Side-chain swaps in a nanobody modelled against a bacterial flavin reductase-like protein

The starting design is a 122-residue nanobody that rests all three of its binding loops, CDR1, CDR2 and CDR3, against a bacterial flavin reductase-like domain-containing protein. All structures and outcomes described here are computed, and none has been measured.

Target sequence, possibly one domain of a larger protein: MLDEKAKKTMLRKIPHGLYICGVKDGENLNGFTVSWLMQSSFEPPLVVNCVKKDSGSHEMLKKNGVFSISFLEEGQKDLAAKFFKPQSRVGNKFEDVEFYEGEKTGCPIIKDSLGYVECQVVGSVEKGDHTVYVGEVISAGIHREGKALNLESTGWQYGG

Starting nanobody: EVQLQASGGGLVQAGGSLRLSCAASGSIYRIIIMAWYRQSPGKERELVAKSVAKYKYYADSVKGRFTISNDAAKNTVDLQMNSLKPEDTAVYYCNAYVRSLSSPRRRFYDVWGQGTQVTVSS

Predicted complex (target, then binder):
């Protein structure tokens, strides 16, 4: 029998950041918070992005095979919270959060962030309540220097 | 080095169709994005269509009339142009955003093909 307390306790030891994933389908742009992101290769530069199923944003990502990641800074807990529910664009904003479209993918990039990567999907695994997307980094940019927002610093938990 | 060869241009009557092809050849590279641009006299080069992964982009002026597609058998990226208008008259260029496999510092960069003239008569 799986020790549920031990499983939950250990899985919550995995350190995570907080990021905004951007996706695009035609004129429809969505942004949503992700935490289960990691680098998985130097050459080619790959990331693993785990995206919760059963959302419109998941379907946009699956359909088009492109996404962006905006890197949040320490202190941006409230910005991250705005995107716990996927946000659809109005003009160049998600609510009051300004974005621009990435040059390579067209996916939305949050202006008020440390920087971004744009990715194309090169593989995926659909074996749980999150799809594991392997994305190749095809473009990147820096907006400012700062310390990355981590999940632990917020007091929130996502795991276990 | 990656080399791009665009072909399929020509003269066509308004309302007609043309299919442009862009073939890549040369050293070992991986192509990330394929795109078609056009340039009319006195105007800046404009993006017409782009393909990255499964995502396809079209300029508003050609949406519904032009289709970008891959032809795996020919190893080309094609632009099917239907319902052509005199305003579509331009030199059409294919462009690829590639990842170099032969550089000591692997990098991404753009490669451009030679233009192919499309002329649409009224």
């Amino acid at each position: 029998m799986l020790d549920e307390k031990a499983k939950k306790t250990m899985l919550r030891k995995i350190p995570h950041g907080l990021y905004i994933c951007g996706v695009k389908d035609g004129e429809n742009l969505n942004g949503f918070t992700v935490s289960w992101l990691m680098q998985s290769s130097f050459e080619p530069p790959l990331v693993v992005n785990c995206v919760k199923k059963d959302s419109g944003s998941h379907e946009m990502l699956k359909k088009n095979g492109v996404f962006s990641i905006s890197f949040l800074e320490e202190g941006q807990k409230d910005l991250a919270a705005k995107f716990f529910k996927p946000q659809s664009r109005v003009g160049n904003k998600f609510e009051d959060v300004e974005f621009y479209e990435g040059e390579k993918t067209g996916c939305p990039i949050i202006k008020d962030s440390l920087g971004y990567v744009e990715c194309q999907v090169v593989g995926s695994v659909e074996k749980g309540d999150h799809t594991v997307y392997v994305g190749e980094v095809i473009s990147a940019g820096i907006h400012r220097e700062g310390k990355a927002l981590n999940l632990e610093s917020t007091g929130w938990q996502y795991g276990g | 080095e990656v080399q791009l060869q665009a072909s399929g241009g020509g003269l066509v009557q308004a309302g007609g169709s043309l299919r442009l092809s862009c073939a890549a050849s040369g050293s070992i590279y991986r192509i990330i994005i394929m795109a078609w641009y056009r340039q009319s006299p006195g105007k800046e080069r404009e993006l017409v269509a782009k393909s990255v992964a499964k995502y396809k982009y079209y300029a508003d002026s050609v949406k519904g009339r032009f289709t970008i597609s891959n032809d795996a058998a020919k190893n080309t990226v094609d632009l099917q142009m239907n319902s052509l208008k005199p305003e579509d008259t331009a030199v059409y260029y294919c462009n690829a955003y590639v990842r170099s496999l032969s550089s000591p510092r692997r990098r991404f960069y753009d490669v451009w093909g030679q233009g192919t003239q499309v002329t649409v008569s009224s």

Numbering is sequential along each chain and follows no antibody scheme. CDR1 meets the target's strand residues Glu136 and Ile138, while CDR2 lies along a helix end at Lys63 and Asn64 and the following Gly65 and Val66. CDR3 reaches Ile138 and the target loops bearing Glu43, Pro44 and Lys104. Swapped residues always belong to the nanobody, and their contact partners to the target. Each round is compared with the running best, initially the starting design.

Round 1 makes Lys50Glu + Tyr55Gln in CDR2. Lys50 hydrogen-bonds to the backbone of Glu103, and Tyr55 lies against Lys24 and Asn64, with a backbone hydrogen bond to the latter. Predicted affinity falls sharply, and the pair is dropped. The variant has no reliable placement on the target. Glutamate cannot donate lysine's hydrogen bond and may be repelled by Glu103, although the two swaps are not separated here.

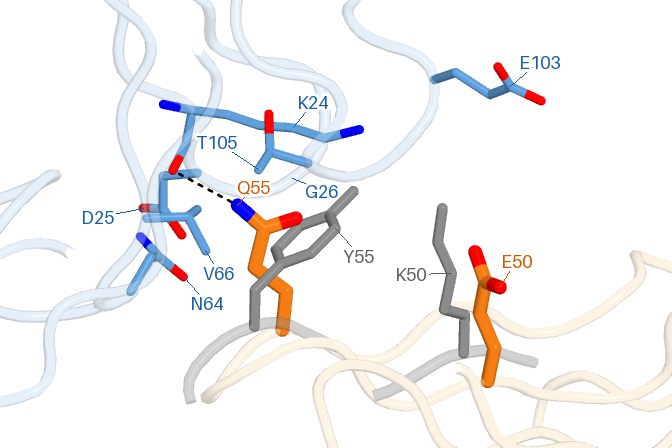
Lys50Glu + Tyr55Gln near target Lys24, Asn64 and Glu103, with old side chains gray, new ones orange and target residues blue. Here and below, any dashes link polar atoms that lie close in one sampled model; the text follows the consensus of the predictions, so the two can differ.

Round 2 tries Val52Asn, at a CDR2 position in contact with Val66. The variant ranks worse and is set aside. Its pose is uncertain, but trading a nonpolar contact for an amide could be costly if the amide finds no hydrogen-bond partner.

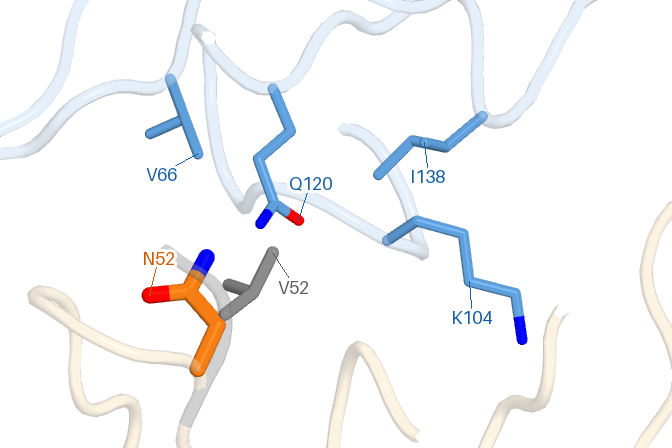
Val52Asn with target Val66, Lys104, Gln120 and Ile138.

Round 3 combines Arg30Leu + Ile33Thr + Ala53Tyr + Tyr55Glu. In CDR1, Arg30 forms a salt bridge with Glu136 and Ile33 touches Lys104. In CDR2, Ala53 sits against Gly65 and Tyr55 against Lys24 and Asn64. By the model, this variant is far less likely to bind, and it is discarded. No dependable pose emerges. Leucine cannot keep the salt bridge, but any of the swaps could contribute.

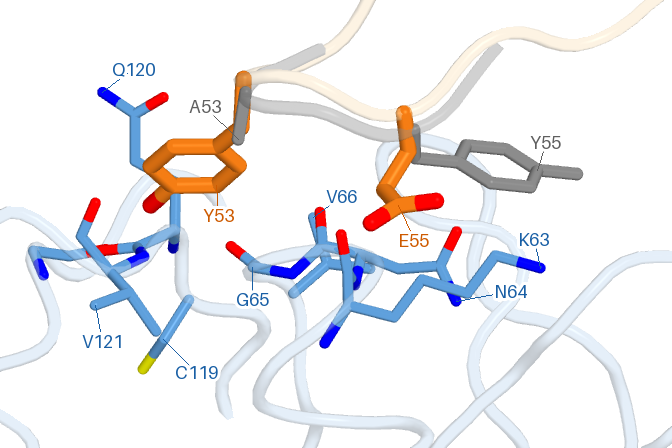
Ala53Tyr + Tyr55Glu overlaid on the earlier pose, near target Asn64, Gly65 and Gln120.

Round 4 takes Ala53Tyr alone, replacing the methyl group that faces Gly65. It comes out far behind in the prediction, so alanine stays. The model cannot settle on a pose. A glycine lets a neighbour come very close to the target's backbone, which probably leaves no room for an aromatic ring.

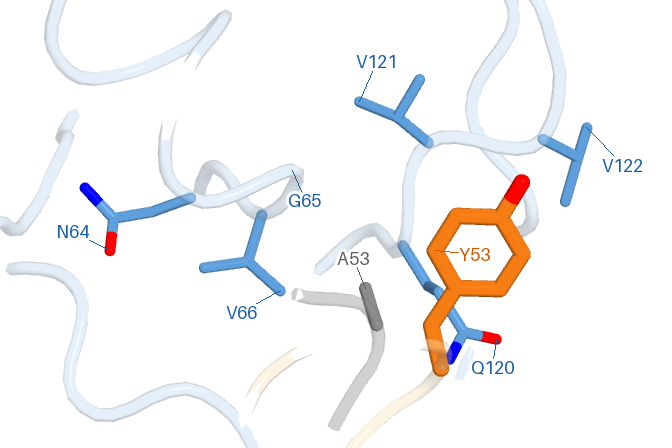
Ala53Tyr with target Asn64, Gly65, Val66 and Gln120.

Round 5 pairs Tyr55Gln + Phe108Ile, exchanging the CDR2 ring beside Lys24 and Asn64 and the CDR3 ring against Ile138. The modelled interaction gets stronger, and this becomes the running best. Gln55 only grazes Lys24, Gly26 and Asn64, while Ile108 keeps the nonpolar contact with Ile138. Elsewhere, the nanobody's Arg99 gives up a salt bridge with Glu43 and gains a hydrogen bond to the Val137 backbone, and Val52 loosens from Val66. Smaller side chains may let the loops settle differently, though neither swap can be credited alone. Gln55 is tolerated here, which casts suspicion on Lys50Glu in round 1.

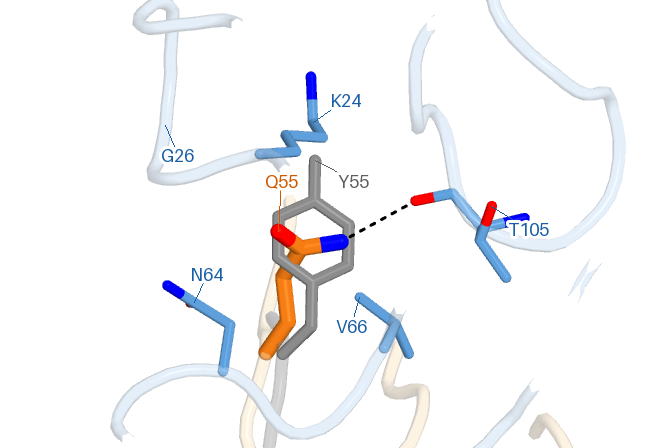
Tyr55Gln with target Lys24, Gly26 and Asn64.

Round 6 applies Val52Asn to this design, in which the valine just brushes Val66 and Lys104. Predicted affinity falls, and valine is retained. Asn52 does hydrogen-bond to the Lys104 backbone, but that may not repay the cost of taking an amide out of water.

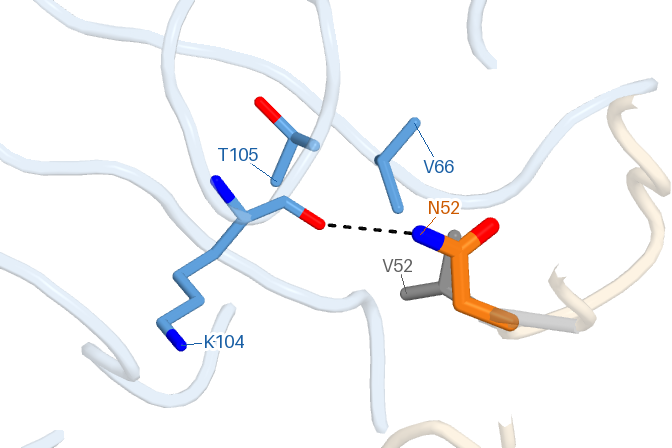
Val52Asn with target Val66, Lys104 and Thr105.

Round 7 makes Arg106Gln in CDR3, where the arginine has only glancing contact with Glu43 and Pro44. The variant comes out ahead in the prediction and is carried forward. Gln106 rests against Glu43. The arginine had formed no salt bridge with that acid, so a shorter, neutral side chain plausibly fits closer at little cost.

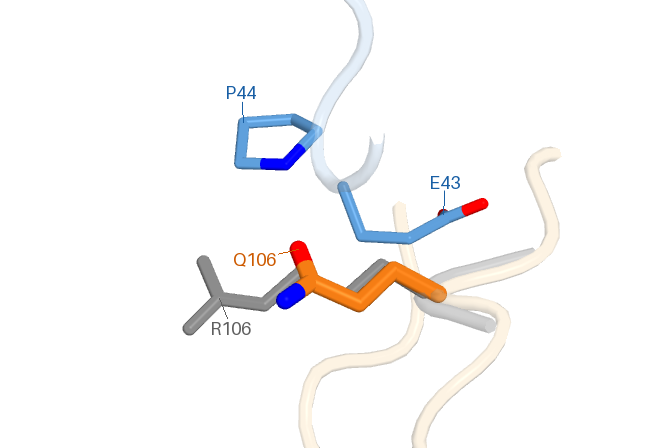
Arg106Gln with target Glu43 and Pro44.

Round 8 introduces Ile32Leu + Ala53Pro + Tyr97Ser + Arg105Ser. Ile32 in CDR1 touches Ile138, and Ala53 touches Gly65 and Gln120. In CDR3, Tyr97 lies against Lys104 and Ile138 and hydrogen-bonds to the Ile138 backbone, while Arg105 forms a salt bridge with Glu43. The variant ranks far worse and is not kept. Its position on the target is unresolved. Serine offers neither tyrosine's reach nor arginine's charge, and proline may distort CDR2, so several causes are possible.

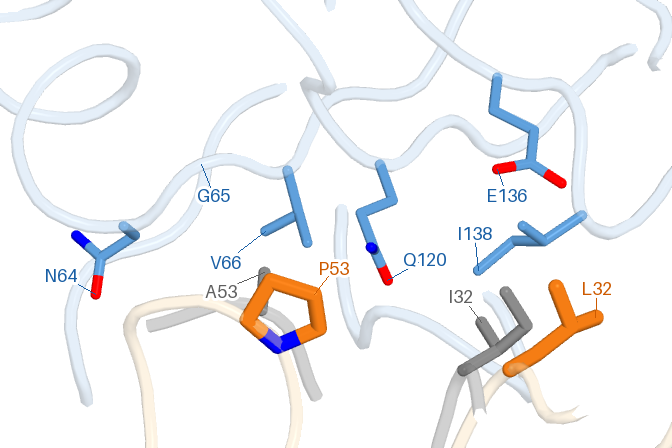
Ile32Leu + Ala53Pro overlaid on the earlier pose, near target Gly65, Gln120 and Ile138.

Round 9 tests Val52Asn with Gln106 in place, the valine now lightly touching Val66, Lys104 and Gln120. The modelled interaction gets much weaker, leaving the running best unchanged. No trustworthy pose is found. An unsatisfied amide is again a possible cause, but the contacts do not explain the size of the drop.

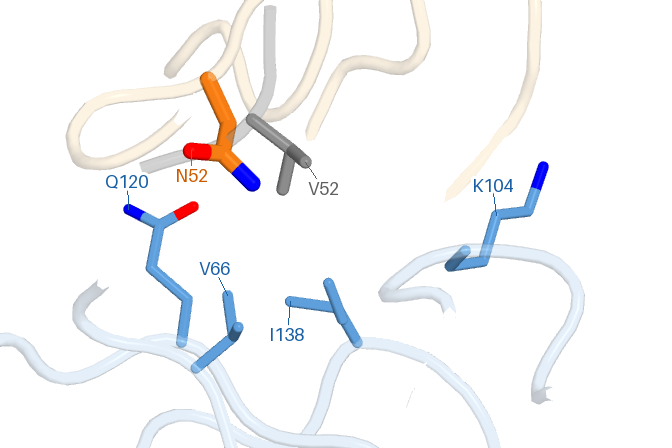
Val52Asn overlaid on the earlier pose, with target Val66, Lys104 and Gln120.

Round 10 makes Arg30Leu + Arg105Val, at residues that form salt bridges with Glu136 and Glu43, respectively. Predicted affinity falls steeply, and both arginines stay. The model gives no firm placement. Nonpolar replacements would deprive both acids of these charged partners, though the share of each swap is unknown.

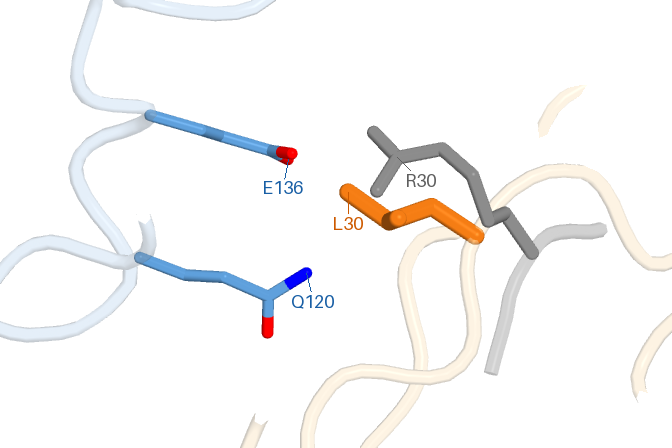
Arg30Leu overlaid on the earlier pose, with target Gln120 and Glu136.

Round 11 tries Arg30Tyr + Gln55Asp, changing the partner of Glu136 and a residue that now rests against Asn64. The variant is much less likely to bind, by the model, and is abandoned. Its pose is unreliable. Tyrosine can donate a hydrogen bond but lacks the charge to complement Glu136, and the shorter, acidic Asp55 may add its own penalty.

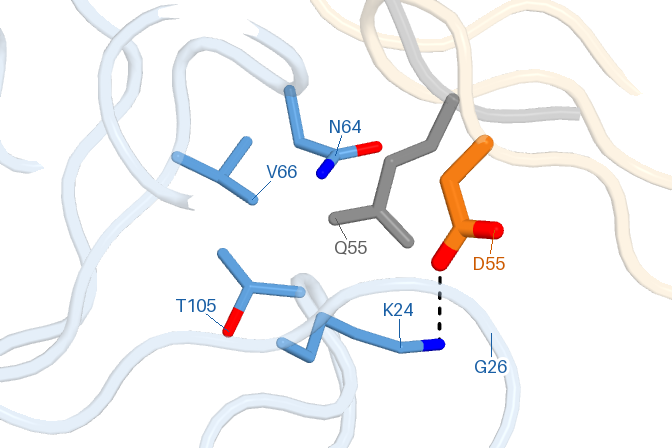
Gln55Asp with target Lys24, Gly26 and Asn64.

Round 12 combines Val52Asn + Arg107Gly. Val52 still skims Val66, Lys104 and Gln120, and Arg107 in CDR3 has no persistent contact with the target. The pair ranks better and becomes the running best. Asn52 now hydrogen-bonds to both the Lys104 backbone and Gln120. The nanobody's Ile32 gains side-chain contact and a backbone hydrogen bond with Gln120, and Leu101 takes over from Gln106 against Glu43. Gly107 makes no lasting contact, yet it is the only difference from the round 9 variant. Its flexibility may permit a pose in which the Asn52 amide is fully paired. Whether glycine would help without Asn52 is untested.

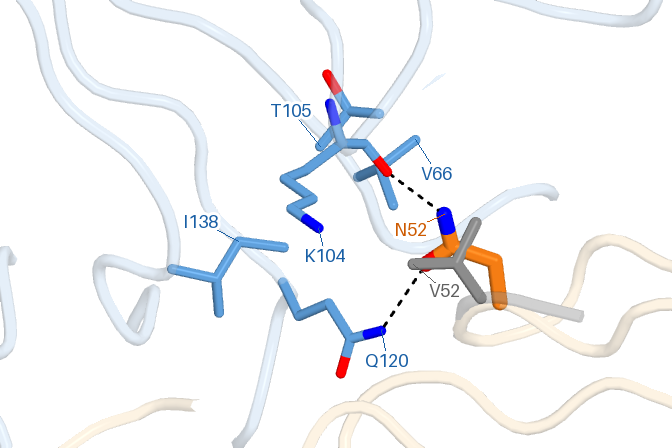
Val52Asn with target Val66, Lys104, Thr105 and Gln120.

Round 13 makes Ile31Val + Lys56Arg + Leu101Ala + Gln106Leu. Ile31 in CDR1 and Lys56 in CDR2 have no regular partners. In CDR3, Leu101 lies against Glu43 and Pro44, while Gln106 only brushes Glu43. Predicted affinity rises, and all four swaps are carried forward. Val31, Arg56 and Ala101 have no sustained contact, whereas Leu106 settles against Glu43 and Pro44 and hydrogen-bonds to Glu43 through its backbone. Leucine suits the proline ring and the carbon portion of the glutamate, and Ala101 may make room for it, although no swap is isolated.

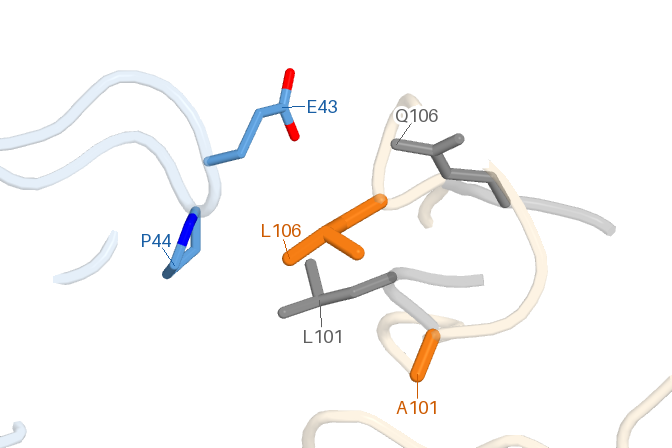
Leu101Ala + Gln106Leu beside target Glu43 and Pro44, with the previous nanobody overlaid on the new pose.

Round 14 pairs Tyr29Glu + Asp110Gln. In the running best, Tyr29 in CDR1 lies against Pro44, and Asp110 in CDR3 forms a salt bridge with Lys104. The variant comes out far behind in the prediction and is dropped. It has no convincing pose. Losing the ring against proline, losing the charge pair, or both could be responsible.

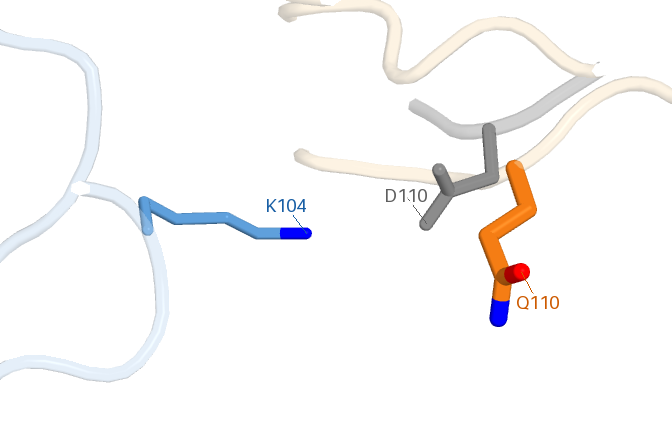
Asp110Gln overlaid on the earlier pose, with target Lys104.

Round 15 introduces Arg30Thr + Ile33Leu + Tyr97Arg + Leu106Phe. Arg30 engages Glu136 and now hydrogen-bonds to Gln120, and Ile33 grazes Lys104 and Gln120. Tyr97 spans Lys104 and Ile138, and Leu106 covers Glu43 and Pro44. The modelled interaction gets far weaker, and none of the swaps is kept. The pose is again undetermined. Threonine is short and uncharged, Arg97 could be repelled by Lys104, and phenylalanine may crowd the Pro44 loop, but these effects cannot be told apart.

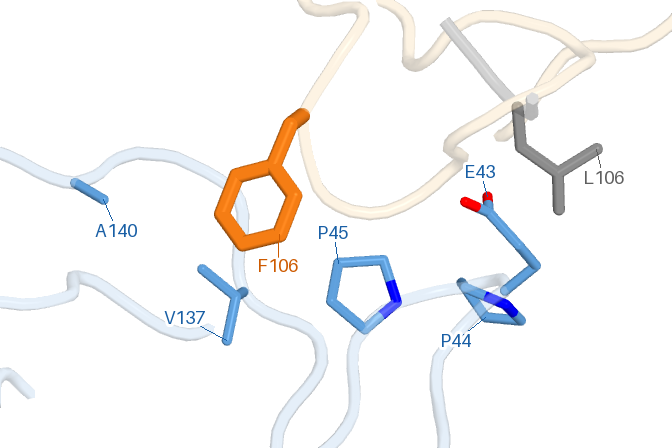
Leu106Phe overlaid on the earlier pose, with target Glu43, Pro44 and Pro45.

Round 16 makes Asn52Thr + Arg105Lys. Asn52 links the Lys104 backbone and Gln120, while Arg105 by now has only marginal contact with Glu43. The variant ranks worse, so the running best stands. Thr52 loses both hydrogen bonds and merely brushes Gln120, and Lys105 is as peripheral as the arginine was. The nanobody also loses Ile32's side-chain contact with Gln120 and Lys54's backbone hydrogen bond with Asn64. These changes point to position 52, where threonine probably cannot bridge the same partners, although it is not tested alone.

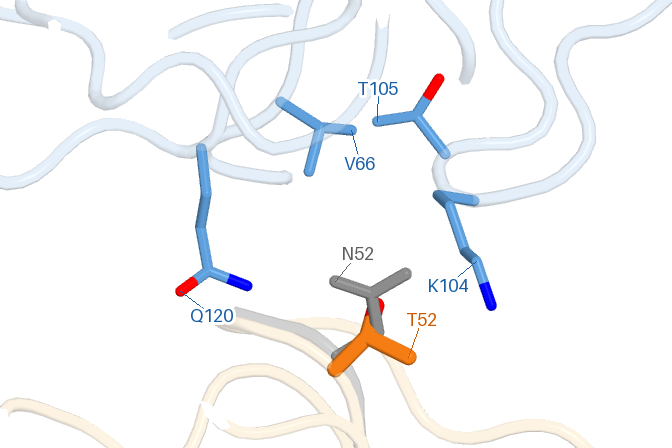
Asn52Thr with target Val66, Lys104 and Gln120.

Round 17 tries Arg30Ile + Leu106Val, at the residue holding Gln120 and Glu136 and the one covering Glu43 and Pro44. By the model the variant is far less likely to bind, and it is discarded. No reliable complex is predicted. Isoleucine cannot make arginine's polar contacts, and valine may be too short to cover the loop.

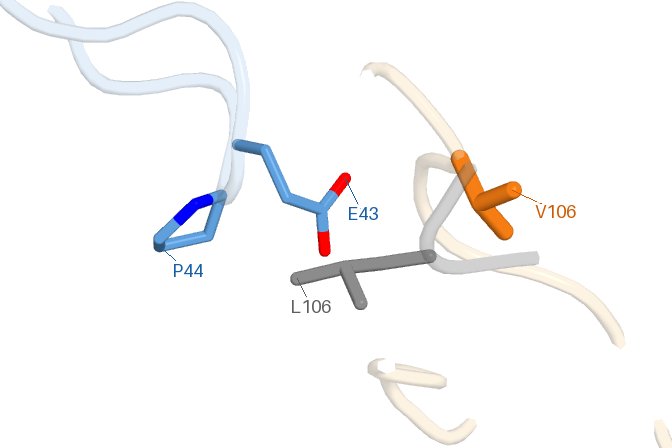
Leu106Val with target Glu43 and Pro44.

The best design overall is that of round 13, which ranks far better than the start and has a confidently predicted interface. It carries Ile31Val + Val52Asn + Tyr55Gln + Lys56Arg + Leu101Ala + Arg106Leu + Arg107Gly + Phe108Ile.

Final nanobody: EVQLQASGGGLVQAGGSLRLSCAASGSIYRVIIMAWYRQSPGKERELVAKSNAKQRYYADSVKGRFTISNDAAKNTVDLQMNSLKPEDTAVYYCNAYVRSASSPRLGIYDVWGQGTQVTVSS

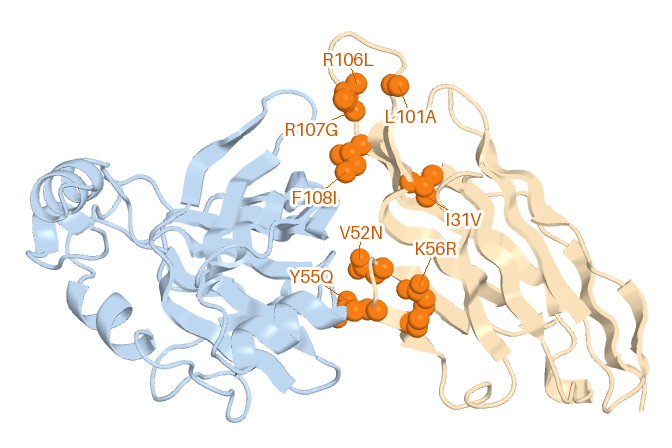
The whole final complex, with the target pale blue, the nanobody pale orange and side chains that differ from the start as orange spheres.

On this target, the predictions favor a nanobody that meets Glu136 with positive charge, supplied by Arg30 and Arg99, and Lys104 with the acidic Asp110. Every variant lacking Arg30 ranks far worse, though each carries other swaps too. The target's Ile138 is covered by Ile32, Tyr97 and Ile108, and its Pro44 by Tyr29, Arg99 and Leu106, so both patches appear to suit nonpolar or aromatic surfaces. Tyr97 and Arg99 also hydrogen-bond to the target backbone at Ile138 and Val137.

In CDR2, the predictions favor a small residue at 53 against Gly65, with Lys54 and Gln55 lying along the helix end. Asparagine at 52 is favored only alongside Gly107, where it reaches both Gln120 and the Lys104 backbone. They argue against bulk at 53, Asn52 without that support and, less certainly, an acid at 50 or the loss of Arg30, Tyr97 or the pair Tyr29 and Asp110.